# Side-chain replacements in a minibinder for a NIPSNAP domain-containing protein

The target is a NIPSNAP domain-containing protein.

Target sequence: MKILQRGIMKIAPGKMAEAMELNQKLMAISSRYGMPTTGMRMYRPFTGGGDAMHTIVFELEWDSLTEMAAFYEKMMADPEWQAQMSEWDMVLENHQVELYSVMS

Starting binder sequence: MTRFDREVYEAKDEFSELMRSEQAKEKAREARAMYEEDPEEATADLLVLVAVFIMEVVGSDLSRRDRRRLFSRLWRLFRRVRRLLRRVRQ

The predicted pose of the binder on its target:
């Protein structure tokens, strides 16, 4: 069963450039552990209130829960990933992660 | 019930307590039933859920002190579940 992961990030005012730099580093770490690129997309809201100016949405699709678990099992053990989490704490105001079963 | 089975159930109970949400509690109950059918899938599901909540804590509304505390507890839980998953795969 395929899983869609959607992360909704609210970036602290004035921190967008830093967040984009951190995201590039995070993507590099994730690629090392084989994060799938299928359905990988990044969005900024086109419309919305003031919150839209600071929102980034990230999506990707996993072939299975087992594939997803194997990836996070490896990536989250990496000290480089762990070190980045404290940097993200300084640029994020909110992060919501939604998981959806892809209906067929 | 093996010692391994007990460790999995304890990890699921700790996860439910840490999150204190009805969604997390419902997921923990479902995972317990699933564990009896497919221990590897159930343990993998728990690992993914803990990973998701770790990511959400980083950007949470909690005070910096509370975020650090919760992150540390979730991280210990993550490592414990990761160890259990490796044992199931053997």

All structures and outcomes here are computed rather than measured, so real binding may differ.

## Trial 1: L85F

What happens when L85, in the binder's fourth helix, becomes a phenylalanine?

Prediction: Binding is expected to strengthen greatly. L85 only grazes target E73, whereas F85 lies against T66, A69, A70 and E73 on a target helix. The small alanines probably leave room for a broad ring. Binder A44 also meets target L65, while binder R89 loses its salt bridge to target E73. L85F enters the working design.

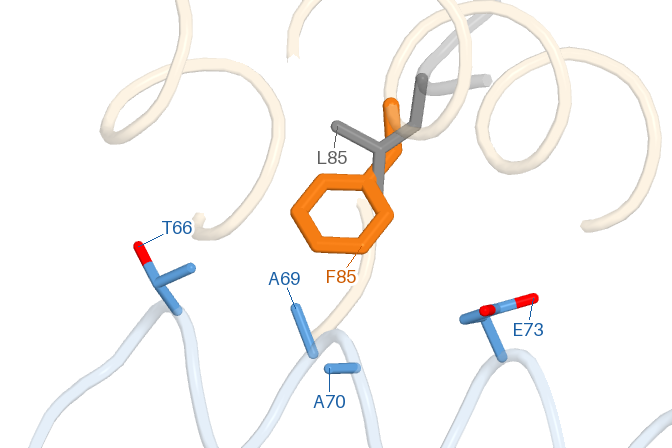
L85F beside target T66, A69, A70 and E73, with the old side chain gray, the new one orange and target residues blue. Each close-up shows one of several predicted models, with close polar atoms joined by dashes; some don't hold up in repeat predictions, and the text doesn't count them.

## Trial 2: M55N

How does the binder fare with asparagine in place of M55, in its third helix?

Prediction: By the model, it is far less likely to bind. M55 nestles against target Y72, M76 and V97, and its backbone hydrogen-bonds to target H95. The variant cannot be placed reliably, plausibly because a short polar amide cannot fill this hydrophobic site. M55 stays.

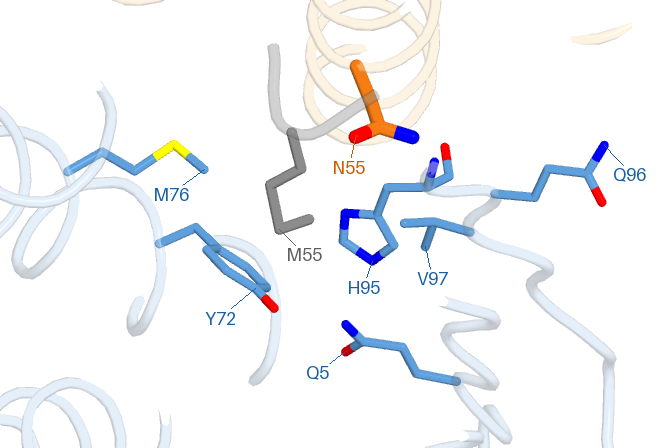
M55N, overlaid on the earlier design's pose, with target Y72, M76, H95 and V97.

## Trial 3: L47S/V58K

What follows from serine at binder position 47, in helix 3, and lysine at 58, in the next loop?

Prediction: The pair is predicted to weaken binding sharply. L47 covers target A69 and E73, and V58 rests on target M85, W88 and D89. No dependable arrangement emerges for the variant. Shrinking one nonpolar side chain and charging another could each spoil packing, but their effects cannot be separated. Neither is kept.

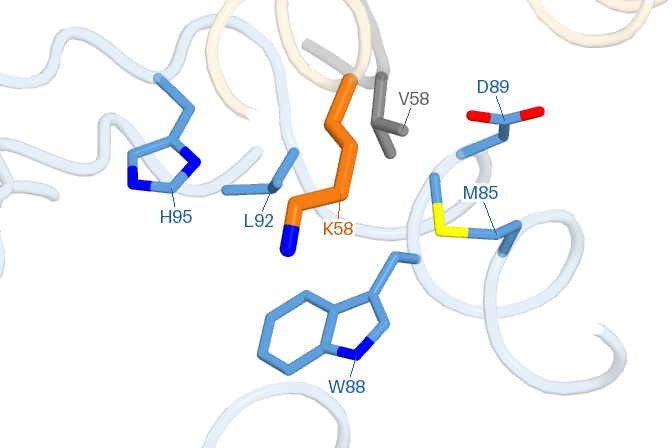
V58K with target M85, W88, D89, L92 and H95.

## Trial 4: G59S

What is the effect of giving the binder's loop residue G59 a serine side chain?

Prediction: Modelled binding weakens. Glycine makes a backbone-to-backbone hydrogen bond with target N94. Serine instead touches target L92 and N94 and bonds to the backbone of H95. Meanwhile, binder M55 loses target M76 and V97, and binder V52 loses target L99, suggesting that accommodating serine disturbs hydrophobic packing nearby. G59 remains.

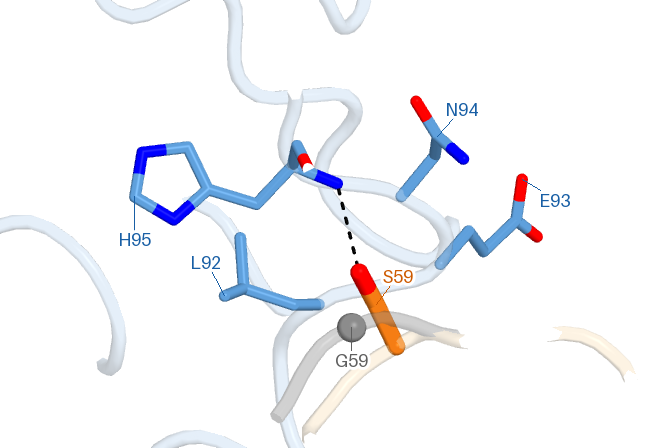
G59S near target L92, E93, N94 and H95.

## Trial 5: E56D

Does it matter if binder E56, in helix 3, is shortened to aspartate?

Prediction: Yes, the model makes binding much less likely. Both residues hydrogen-bond to the backbone of target V97, but only glutamate also lies along Q96 and V97 of that strand. Binder M55 loses target M76 as binder I54 picks it up. With charge unchanged, reach seems to be the issue. The working design keeps E56.

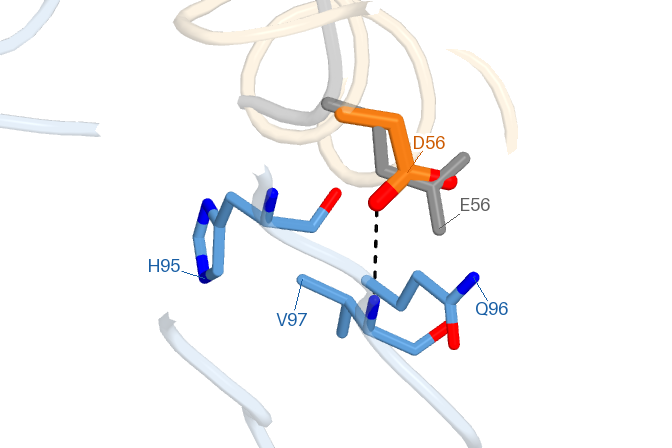
E56D alongside target H95, Q96 and V97.

## Trial 6: V58I

What does one extra carbon do at V58 in the binder's loop?

Prediction: Expected binding hardly changes. Isoleucine meets target M85, W88 and D89 just as valine does, so the site appears to accept either branched hydrophobic residue. V58 is retained.

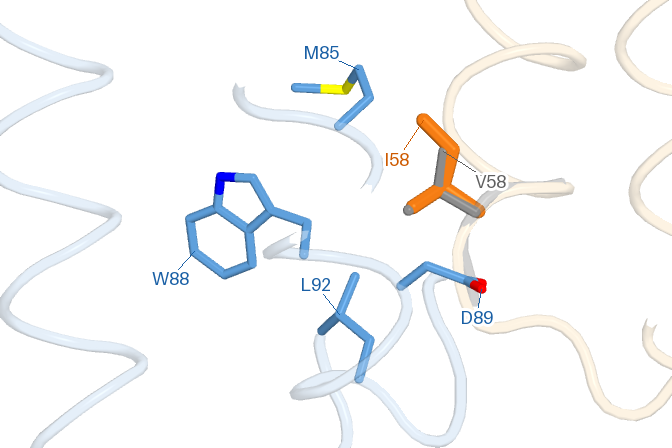
V58I with target M85, W88, D89 and L92.

## Trial 7: F78Y

How does adding a hydroxyl to binder F78, in helix 4, play out?

Prediction: It is predicted to weaken binding greatly. F78 presses on target E73 and M76. Tyrosine keeps M76 but trades the E73 packing for hydrogen bonds to the target backbone at Y72 and E73. Binder V52 and M55 lose target L99 and M76 respectively, although binder I54 gains M76. In this design, the new bonds may come at the expense of packing elsewhere. F78 stays.

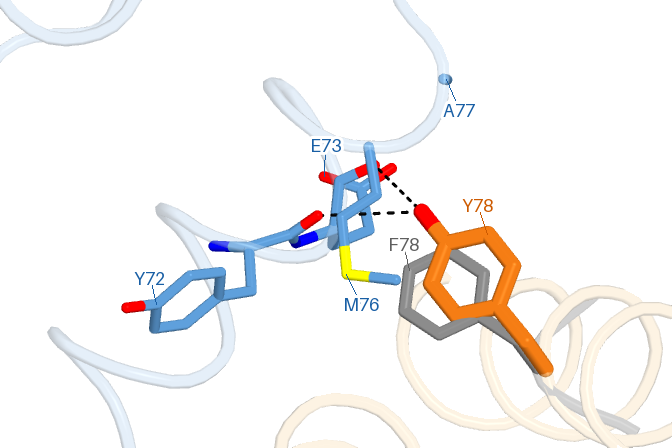
F78Y beside target Y72, E73, M76 and A77.

## Trial 8: D45Q/W75M

What if binder D45, in helix 3, becomes glutamine while W75, in helix 4, becomes methionine?

Prediction: This variant is more likely to bind, by the model. Position 45 still touches target L65, and position 75 keeps target Q82 but gives up M76. Binder E41 now meets target L65 and hydrogen-bonds to T66, binder A44 moves from L65 to T66, and binder G59 loses its bond to target N94. A neutral amide may suit the neighboring leucine better than a carboxylate, though neither replacement can be credited alone. Both are carried forward.

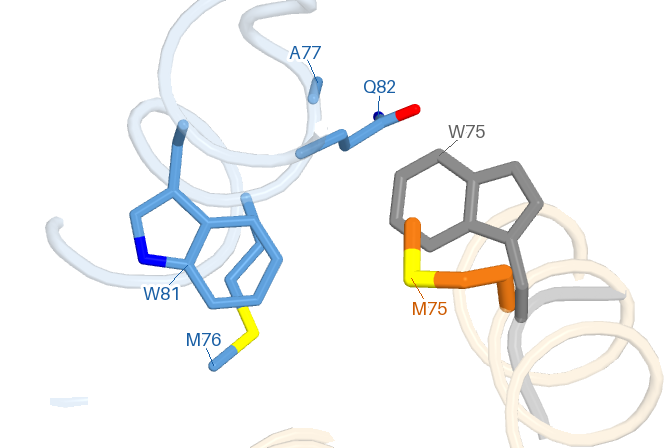
W75M with target M76, A77, W81 and Q82.

## Trial 9: F53Q

What comes of exchanging F53, in binder helix 3, for a polar glutamine?

Prediction: The replacement is predicted to strengthen binding. Neither residue has a lasting contact with the target, but the adjacent binder I54 gains one with target M76. The effect is presumably indirect, perhaps a small shift of the helix. Q53 joins the working design.

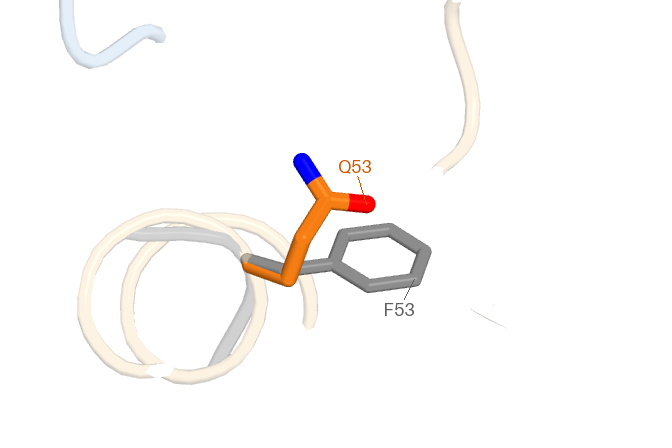
F53Q, with no target residue near enough to draw.

## Trial 10: E41I/G59N

How does the binder respond to isoleucine at 41, in helix 3, together with asparagine at loop position 59?

Prediction: Computed binding becomes far weaker. E41 contacts target L65 and hydrogen-bonds to T66, while isoleucine, with no polar group, only brushes them. G59, whose backbone by now bonds to target D89, gives way to an asparagine bonded to target N94 and the H95 backbone. Among other shifts, binder V58 leaves target M85 and W88 for L92. As with serine, a side chain at 59 may displace its neighbors, but E41I could also be responsible. Both are dropped.

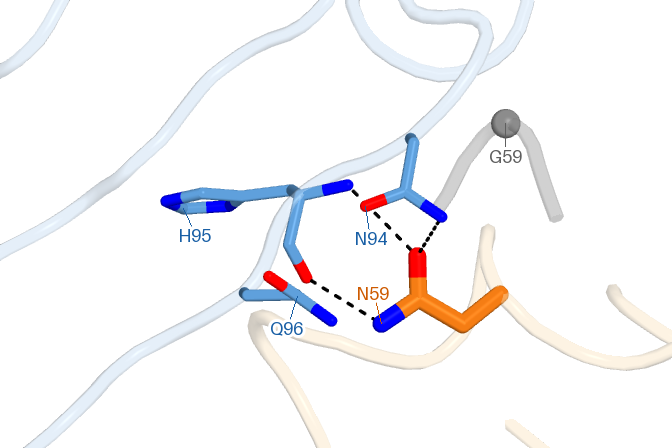
G59N near target N94, H95 and Q96, with the old binder overlaid on the new pose.

## Trial 11: E41D/Q45E

What happens in binder helix 3 when E41 becomes aspartate and Q45 becomes glutamate?

Prediction: Binding is far less likely, according to the model. E41 and Q45 both lean on target L65, with E41 also bonding to T66, and the variant has no trustworthy placement. Aspartate may fall short of T66, or added charge may sit poorly beside L65. The working design is unchanged.

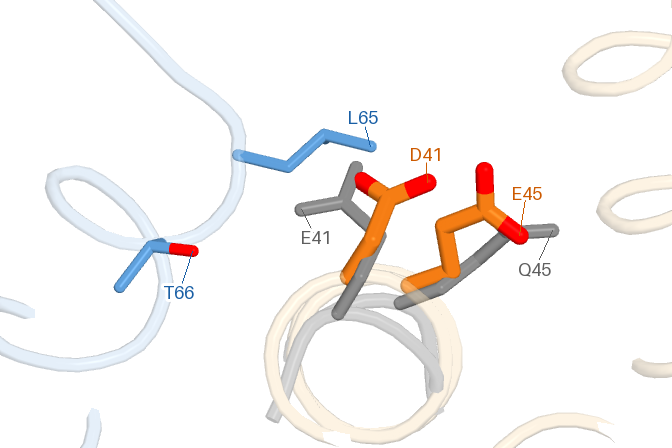
E41D/Q45E beside target L65 and T66.

## Trial 12: S63P

Does proline in place of the binder's loop residue S63 make a difference?

Prediction: Modelled binding stays about level. Neither residue engages the target consistently, and the loop apparently tolerates proline's restricted backbone. S63 is kept.

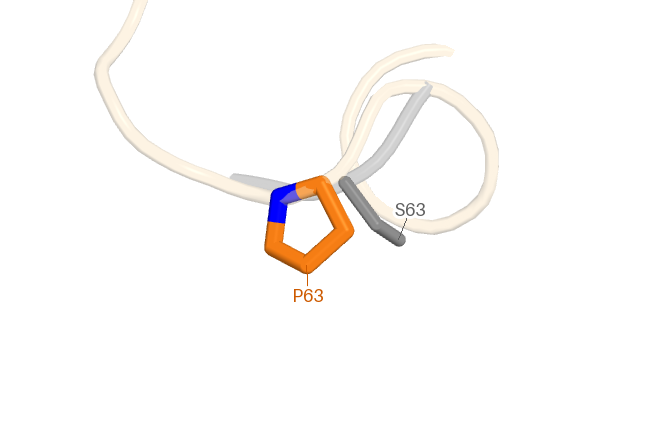
S63P, with no target residue within drawing range.

## Trial 13: V48F

What results from enlarging binder V48, in helix 3, to phenylalanine?

Prediction: A large loss of binding is predicted. Valine fits among target L65, M68 and A69, whereas the variant finds no convincing position on the target. Unlike position 85, this site is probably too tight for a ring. V48 remains.

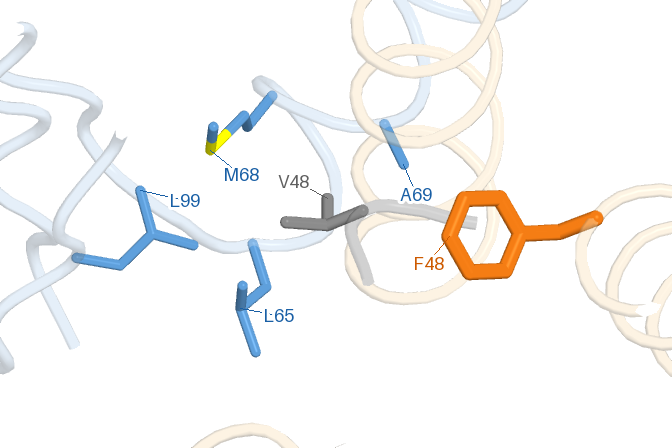
V48F, superimposed on the earlier design's pose, with target L65, M68, A69 and L99.

## Trial 14: F71Y

How does tyrosine compare with F71 in binder helix 4?

Prediction: The two designs are about equally likely to bind, by the model. Either ring rests on target M85, and the hydroxyl finds no new partner there. The working design retains F71.

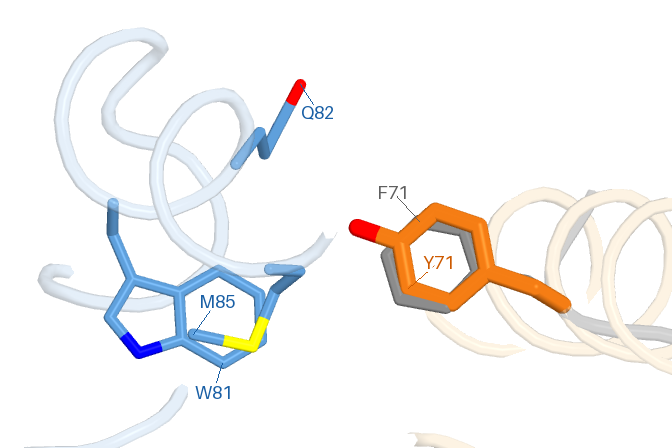
F71Y with target W81, Q82 and M85.

## Trial 15: E56N

What if binder E56, in helix 3, becomes a neutral asparagine?

Prediction: Binding is expected to weaken. Asparagine still touches target V97 and bonds to its backbone, but misses Q96. Binder E40 and I54 also lose target T66 and M76 respectively. Together with E56D, this suggests that glutamate's length helps it lie along the strand. E56 stays.

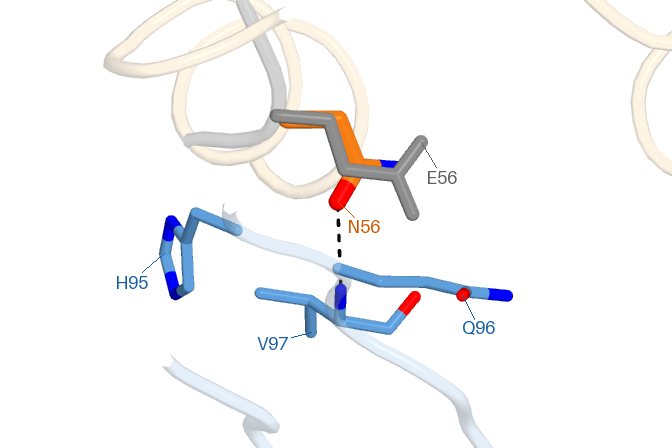
E56N alongside target H95, Q96 and V97.

## Trial 16: V57N/F78Y

What does F78Y, in binder helix 4, do when paired with V57N at the end of helix 3?

Prediction: Together they leave predicted binding about the same. Position 57 only skims target D89 either way. Y78 keeps the packing on target E73 and M76, loses that on Y72, and bonds to the backbones of Y72, E73 and A77. Binder I54 loses target W81, but binder V52 and M55 hold their contacts this time. Tyrosine's cost thus seems to depend on context, whether V57N or the replacements adopted since trial 7. The pair is not kept.

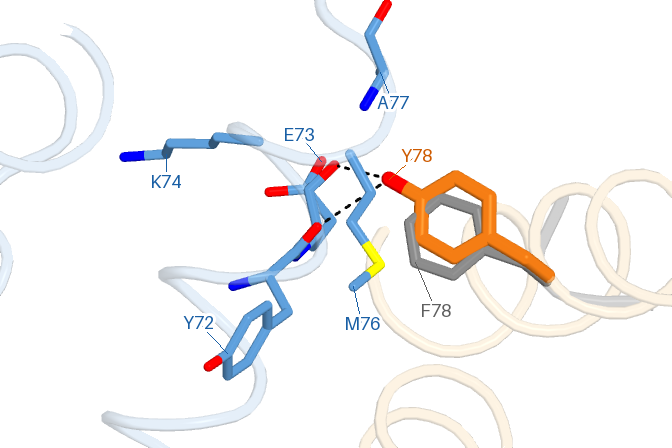
F78Y near target Y72, E73, K74, M76 and A77.

## Trial 17: K12F

What is the effect of turning K12, in the binder's first helix, into phenylalanine?

Prediction: The model makes binding more likely. Neither residue has a steady target partner, so the contacts do not explain the gain. An effect on the binder's own fold is one possibility. F12 enters the working design.

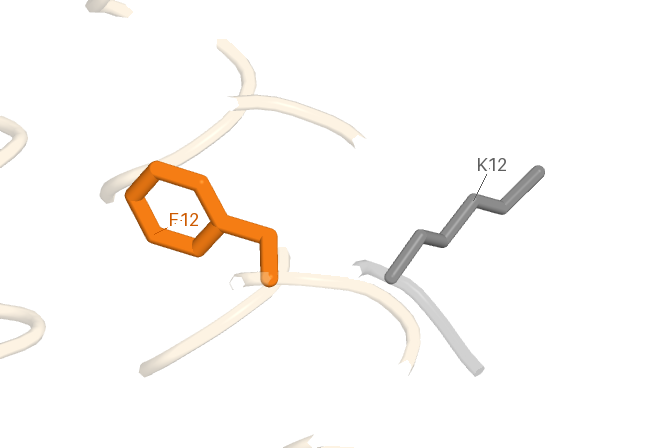
K12F, with no target residue close enough to show.

## Trial 18: F78K

How does lysine fare in place of binder F78, in helix 4?

Prediction: It is predicted to weaken binding. The ring now spans target Y72, E73, M76 and A77, of which lysine retains only M76. Binder M75 gains target W81, but binder G59 and R67 lose contacts with target D89, as does binder R82 with A77. A flexible, charged chain probably covers this surface less well than a ring. F78 is retained.

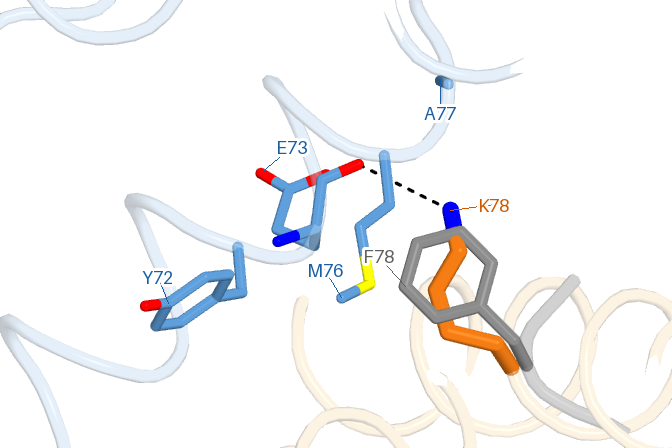
F78K beside target Y72, E73, M76 and A77.

## The design with K12F/D45Q/F53Q/W75M/L85F

The best design overall is, by the model, far more likely to bind than the starting one, and its interface is predicted with confidence.

Final binder sequence: MTRFDREVYEAFDEFSELMRSEQAKEKAREARAMYEEDPEEATAQLLVLVAVQIMEVVGSDLSRRDRRRLFSRLMRLFRRVRRLFRRVRQ

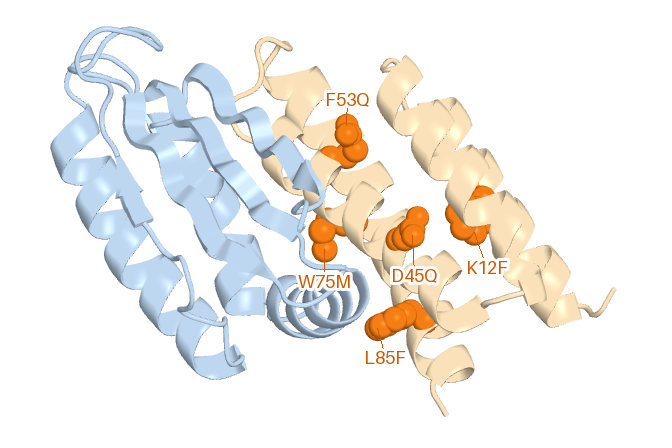
The final complex, with the target pale blue, the binder pale orange and side chains that differ from the start as orange spheres.

## What this target wants from a binder

The predictions favor well-fitted hydrophobic side chains on binder helices 3 and 4 and the loop between them. These include a compact V48 among target L65, M68 and A69, a long M55 against target Y72, M76 and V97, and valine or isoleucine at 58 against target M85 and W88. Phenylalanines at binder 78 and 85 cover the target helix around E73.

Around this core, the predictions favor a full-length glutamate at binder 56 beside target Q96 and V97, and glycine at 59. Binder E41, Q45, L47 and M75 have support only from paired replacements. Binder R67 forms a salt bridge with target D89, as do R82 and R86 with target E73, though none is varied. Away from direct contact, binder F12 and Q53 are preferred.

By the model, the things to avoid in the binder are bulk at 48, a short polar residue at 55, shortening at 56, a side chain at 59 and lysine at 78, where tyrosine is at best neutral. A new hydrogen bond is no assurance of stronger predicted binding, especially when hydrophobic packing is lost alongside it.